# Editing a helical minibinder against 60S ribosomal protein L31

A tryptophan, the only one in the target, sits on a helix at this site on 60S ribosomal protein L31 from Basidiomycota. The site also includes a proline, several isoleucines and a number of lysines. The binder is a helical miniprotein of 68 residues. Every structure and every shift in binding described here comes from computation, not experiment.

Target sequence: MAPTPKQGSKKRVRTALKDVVTREYTVHLQKFVRDKQFKKRTPTAIKGIILFAQRHMGTKDVRIDPKLNEAVWAKGVRYPPRRIRIRLERKRNDDEDAKEKLYTYATHVAGITNFHGLENEVIDAE

Starting binder: SEEEERAFREAFNVLLRIIQLEFAGGSGENEAKLAAAKAQLAAMMEEMKKEYPEDYEDFMEIYEEFLQ

Computed backbone of the complex, before any changes:
């Protein structure tokens, strides 16, 4: 058995080396909003994207790119898209006063007309 | 109704900015931006309350859900 954390506890080190990662997901917004009043649907979809990103990227600090927000709001407060393709980039936070060492930046992947067969992808870290 | 939806959307965009500044936390510059955004939202909500009271009630529910 490895006697030191260097040999045996290396999962933590490997996780730290992967702090910066980029992933793409298709988020099914309809399931977040299906039971909401029309005037709450698009805001609820945005919150759903934030919660999705927090869960999948492991950061509380999630920042929504303005173009992603615009894409969700494109048909107004009542009709957010049923699905949306997003890119989540987890990055190091260089602000020493920040609450978290990592944050996630969410951007829209435009131009998708058929979500069938699109799977979650890990794109190599910058 | 277009004016009403625009007011609602603009207020939400300020709320989203507030949330993201609170997630980030931190420096004195962010604290100033947060204070300015909160003042901006308060003014927008006051106007919404006068002009569109039903939308104001719906927005308050969203506001409370986002600002925990």
């Amino acid at each position: 058995m490895a006697p030191t954390p260097k040999q045996g506890s290396k999962k933590r080190v490997r996780t730290a080396l992967k702090d910066v990662v980029t992933r793409e997901y298709t988020v099914h917004l309809q399931k977040f909003v299906r039971d909401k009043q029309f005037k709450k649907r698009t805001p609820t979809a945005i919150k759903g994207i934030i919660l999705f990103a927090q869960r999948h990227m492991g950061t509380k600090d999630v920042r929504i790119d303005p173009k992603l927000n615009e894409a969700v709001w494109a048909k107004g407060v009542r009709y957010p898209p049923r699905r949306i393709r997003i890119r989540l980039e987890r990055k190091r936070n260089d602000d020493e006063d920040a609450k978290e060492k990592l944050y996630t930046y969410a951007t829209h992947v435009a131009g998708i007309t058929n979500f069938h067969g699109l799977e979650n992808e890990v794109i190599d870290a910058e | 109704s277009e004016e009403e939806e625009r007011a609602f959307r603009e207020a939400f965009n300020v709320l989203l900015r507030i949330i993201q500044l609170e997630f980030a936390g931190g420096s004195g510059e962010n604290e100033a931006k947060l204070a300015a955004a909160k003042a901006q939202l308060a003014a927008m909500m006051e106007e919404m309350k006068k002009e569109y009271p039903e939308d104001y009630e719906d927005f308050m529910e969203i506001y409370e859900e986002f600002l925990q």

Each mutant is compared with the parent sequence, meaning the best design up to that point.

## 1. Arg9 to Met, Phe12 to Ser

As a result of Arg9 to Met and Phe12 to Ser, much predicted affinity is lost. Both first-helix positions still touch target Trp73, but serine cannot reach target Pro43 and Ile46 as the phenyl ring does. Uncovering that hydrophobic patch is the likely cost, though the edits are not tested separately.

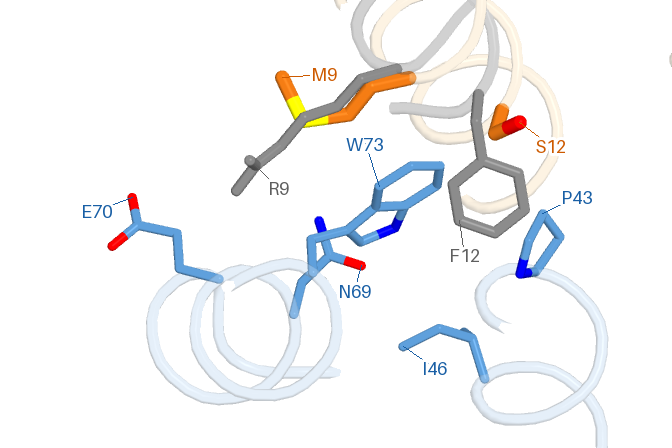
Binder Arg9 to Met and Phe12 to Ser, with old side chains gray, new ones orange, and target residues including Pro43, Ile46 and Trp73 blue. Throughout, dashed lines are the polar contacts of just the one model drawn; the text goes by what most predictions agree on, which may be fewer bonds.

## 2. Leu16 to Phe

Note on Leu16 to Phe: predicted binding goes down sharply. One turn beyond binder Phe12, leucine lies against target Ile46 and Ile64, while phenylalanine keeps only Ile46. Binder Glu22 also loses its backbone hydrogen bond to target Lys99. The rigid ring may be too bulky for this space.

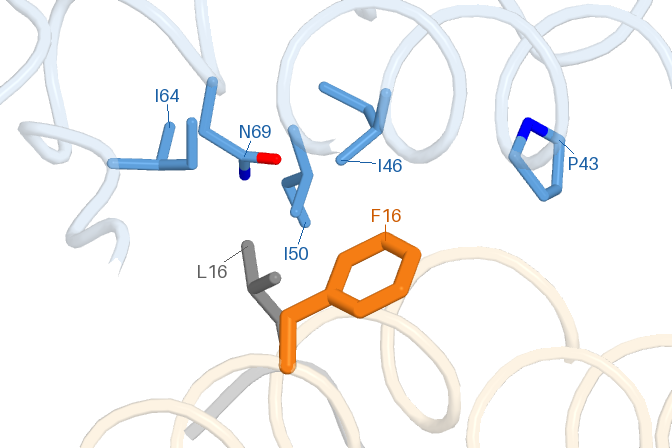
Binder Leu16 to Phe, with target Ile46, Ile50 and Ile64.

## 3. Glu4 to Gln, Glu22 to Ile, Asp55 to Phe

The mutant with Glu4 to Gln, Glu22 to Ile and Asp55 to Phe is predicted to bind worse. Binder Glu4 and Asp55, on the first and third helices, both form salt bridges with target Lys39, and neither replacement holds a steady contact. Ile22 preserves the backbone bond to target Lys99, so lost charge pairing seems the likelier cause.

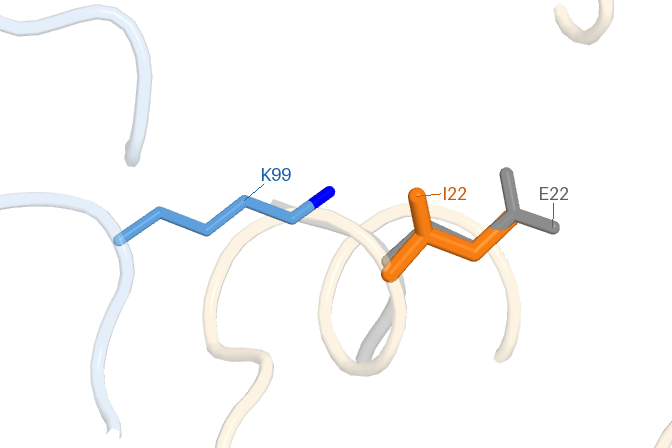
Binder Glu22 to Ile, with target Lys99.

## 4. Phe12 to Gln, Leu16 to Thr

With Phe12 to Gln and Leu16 to Thr, a great deal of computed affinity is lost. Glutamine retains target Pro43 and Trp73 but not Ile46, and threonine only grazes Ile46 and Ile50. Binder Gln20 also lets go of target Arg63 and Ile64. Polar side chains probably make a poor cover for this nonpolar surface.

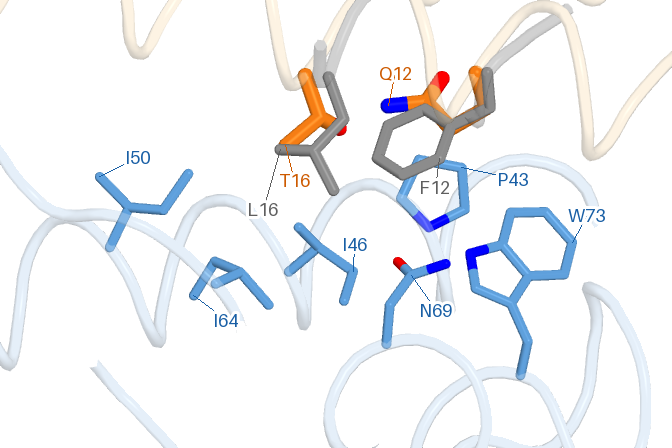
Binder Phe12 to Gln and Leu16 to Thr, with target Pro43, Ile46, Ile64 and Trp73.

## 5. Gly26 to Asp

Note on Gly26 to Asp: modelled binding stays put. The loop glycine skims target Asp95 and Asp97, whereas aspartate forms a salt bridge with target Lys99. Binder Leu16 and Gln20 lose contacts with target Ile64, perhaps offsetting the new pair. The edit is not kept.

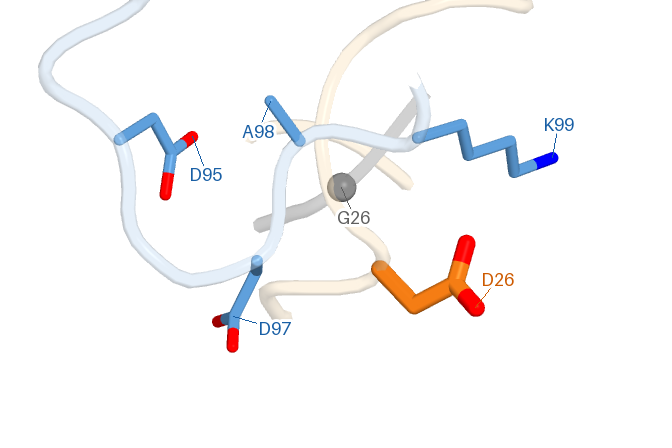
Binder Gly26 to Asp, with target Asp95, Asp97 and Lys99.

## 6. Phe12 to Met

The Phe12 to Met mutant is expected to bind worse. Methionine still meets target Pro43 and Trp73, but both it and binder Leu16 lose target Ile46. This single edit suggests that hydrophobicity alone is not enough here, and that the ring's breadth helps it span the patch.

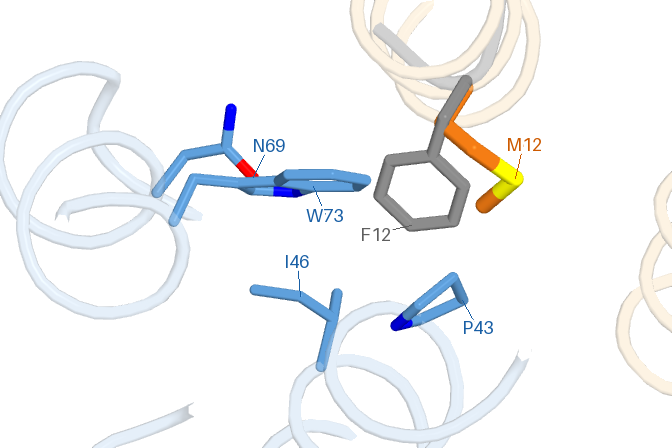
Binder Phe12 to Met, with target Pro43, Ile46 and Trp73.

## 7. Ala32 to Glu

As a result of Ala32 to Glu, predicted affinity is neither gained nor lost. This second-helix position has no lasting target contact with either side chain, which presumably explains why a new charge matters little. The parent sequence is still the starting binder.

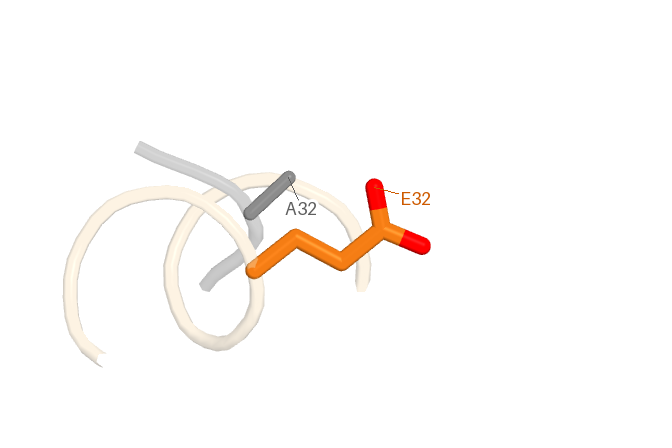
Binder Ala32 to Glu, with no target residue near enough to draw.

## 8. Ser27 to Ile

Note on Ser27 to Ile: computed binding holds about level. The loop serine brushes target Asp95 and Asp97, and isoleucine settles against Asp97. A hydrocarbon side chain probably earns little beside a charged loop residue, and the edit is dropped.

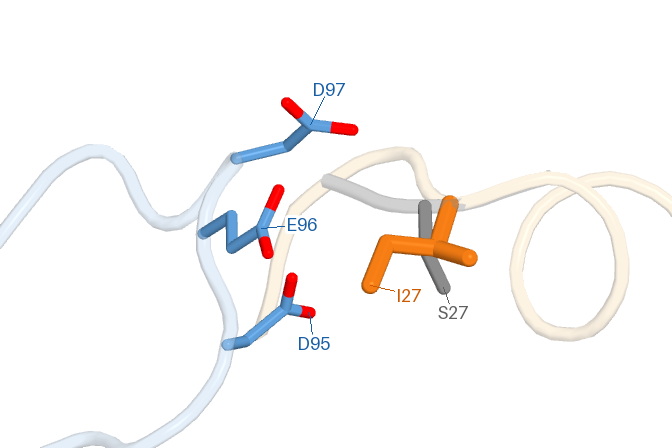
Binder Ser27 to Ile, with target Asp95, Glu96 and Asp97.

## 9. Ala11 to Thr, Phe23 to Leu

The mutant with Ala11 to Thr and Phe23 to Leu, both in the first helix, is predicted to bind better. Position 11 has no steady target contact either way. Phenylalanine rests on target Ile50, Asp61 and Val62, while leucine only lightly touches that region. Binder Gln20 gains packing against target Ile64 as binder Leu16 loses it, and binder Asp58 meets target Lys39. The binder may seat differently, but the contacts do not clearly explain the gain. Both edits enter the parent sequence.

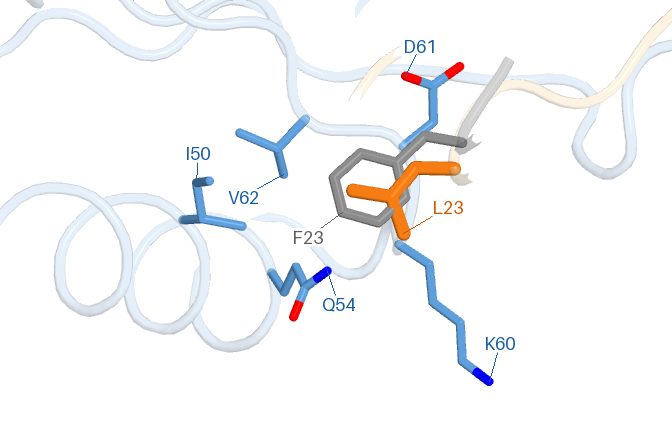
Binder Phe23 to Leu, with target Ile50, Asp61 and Val62.

## 10. Glu5 to Asn, Glu22 to Pro

Glu5 to Asn and Glu22 to Pro together cost much of the modelled affinity. Position 5 stays in marginal contact near target Val77, while Pro22 loses the backbone bond to target Lys99. Proline lacks an amide hydrogen and may distort the first helix, which would fit with isoleucine having kept that bond.

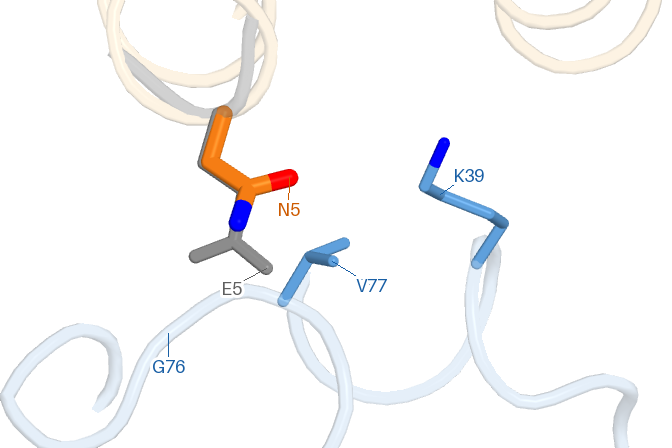
Binder Glu5 to Asn, with target Lys39, Gly76 and Val77.

## 11. Phe8 to Tyr, Asp58 to Thr, Ile62 to Val

Note on Phe8 to Tyr, Asp58 to Thr and Ile62 to Val: predicted binding goes up. In the first helix, tyrosine keeps the ring's contact with target Val77, reaches Trp73 and hydrogen-bonds to the backbone of target Lys39. In the third, Thr58 touches target Lys40 as well as Lys39, and Val62 retains target Lys40 and Pro43. The added hydroxyl is a plausible contributor, but no mutant isolates it. All three edits carry forward.

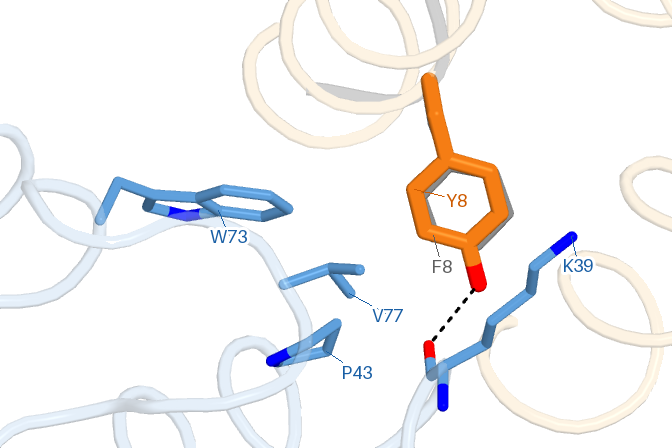
Binder Phe8 to Tyr, with target Lys39, Trp73 and Val77.

## 12. Gln20 to Tyr, Ala24 to Asn, Glu65 to Trp

The mutant with Gln20 to Tyr, Ala24 to Asn and Glu65 to Trp is expected to bind far worse. Tyr20 stays against target Arg63 but gives up glutamine's hydrogen bond to the strand backbone at Ile64. On the third helix, Trp65 trades salt bridges with target Lys36 and Lys40 for packing against Thr44 and Lys47. Asn24 adds a hydrogen bond to target Arg63, yet the new contacts apparently cannot repay those lost.

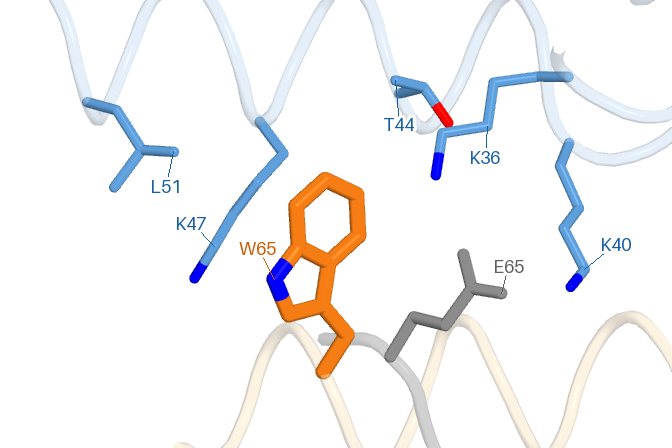
Binder Glu65 to Trp, with target Lys36, Lys40, Thr44 and Lys47.

## 13. Phe66 to Met

As a result of Phe66 to Met, predicted affinity is gained. Near the end of the third helix, phenylalanine leans on target Pro43 and Lys47. Methionine releases Pro43, stays against Lys47 and adds a hydrogen bond to it through the binder backbone. A flexible side chain may let that backbone approach more favorably. The edit joins the parent sequence.

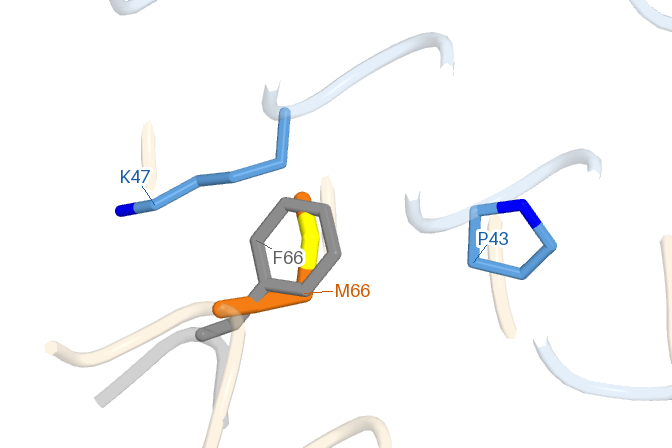
Binder Phe66 to Met, with target Pro43 and Lys47.

## 14. Asn13 to Asp, Glu61 to Phe

Note on Asn13 to Asp with Glu61 to Phe: computed binding falls steeply. Asp13 preserves the first helix's hydrogen bond to target Asn69. On the third helix, Phe61 forfeits the salt bridge with target Lys40 and finds no stable partner. Binder Phe12 also slips off target Ile46, and either loss could contribute.

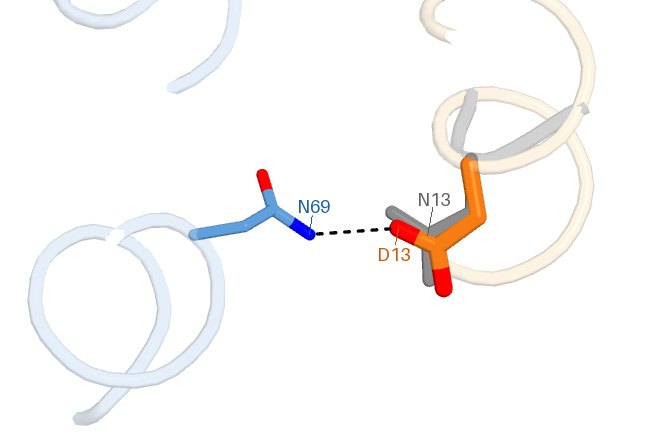
Binder Asn13 to Asp, with target Asn69.

## 15. Glu61 to Asp

The Glu61 to Asp mutant is predicted to bind about equally well. The shorter acid keeps both the packing and the salt bridge with target Lys40, suggesting that charge matters more than length here. The parent sequence retains glutamate.

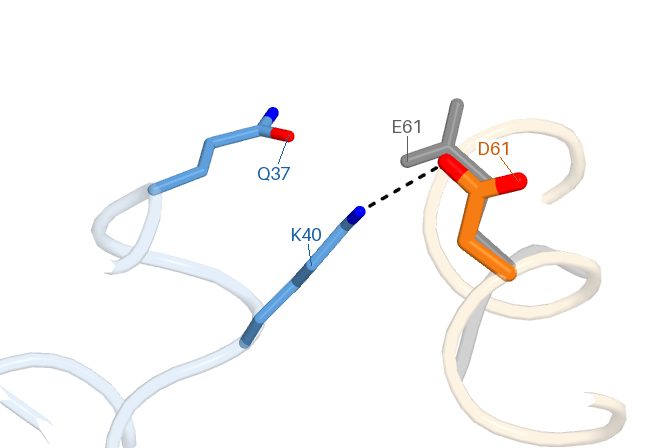
Binder Glu61 to Asp, with target Gln37 and Lys40.

## 16. Glu4 to Tyr, Ala24 to Leu

With Glu4 to Tyr and Ala24 to Leu, modelled affinity is lost. Tyrosine lies against target Lys39 but cannot replace the salt bridge, and Leu24, like alanine, only skims the area around target Arg63. Binder Gln20 loses its packing against target Arg63 and Ile64, so both ends of the first helix may share the cost.

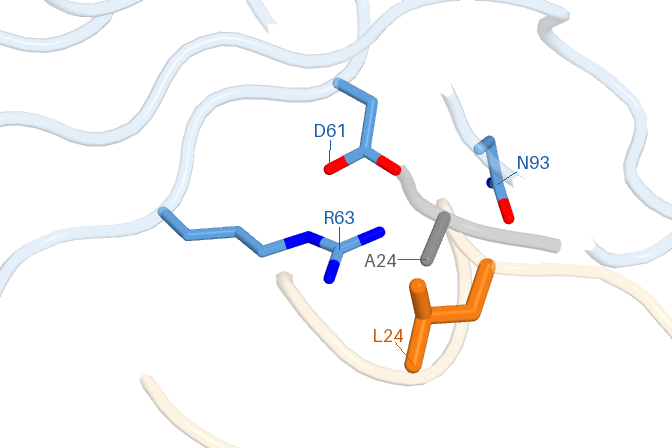
Binder Ala24 to Leu, with target Asp61, Arg63 and Asn93.

## The resulting design

The best design is mutant 13, which carries Phe8 to Tyr, Ala11 to Thr, Phe23 to Leu, Asp58 to Thr, Ile62 to Val and Phe66 to Met. It is predicted to bind far better than the starting binder, and its interface is modelled with confidence.

Final binder: SEEEERAYRETFNVLLRIIQLELAGGSGENEAKLAAAKAQLAAMMEEMKKEYPEDYETFMEVYEEMLQ

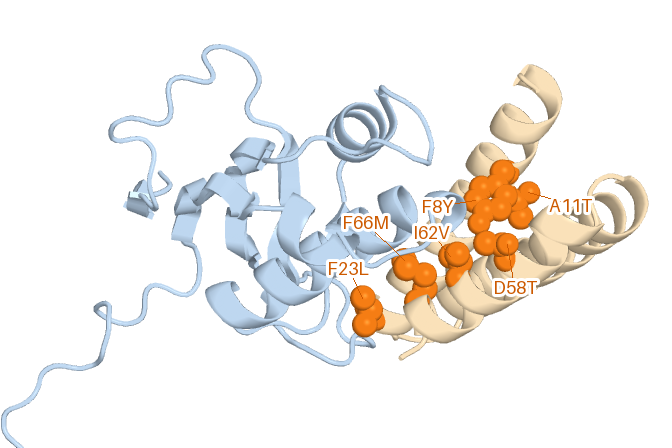
The final complex, with the target pale blue, the binder pale orange and side chains that differ from the start as orange spheres.

## What this target wants

The predictions favor a hydrophobic center, with binder Phe12 spanning target Pro43, Ile46 and Trp73, and a medium-sized aliphatic residue, binder Leu16, beside it. Around this center, binder Tyr8 and Gln20 hydrogen-bond to the target backbone at Lys39 and Ile64, and binder Asn13 bonds to target Asn69.

They also favor acids facing the target's lysines: binder positions 4 and 55 for Lys39, either acid at 61 for Lys40, and 65 for Lys36 and Lys40. Methionine is preferred to phenylalanine at 66, beside target Lys47. Binder Tyr8, Thr11, Leu23, Thr58 and Val62 have support only in combination.

The predictions argue most directly against removing the ring at binder position 12 or adding one at 16. Combined edits also caution against polar residues in the center, proline in the first helix, and aromatics in place of Gln20 or the salt-bridging acids. Added contacts from binder loop positions 26 and 27 bring no clear predicted benefit.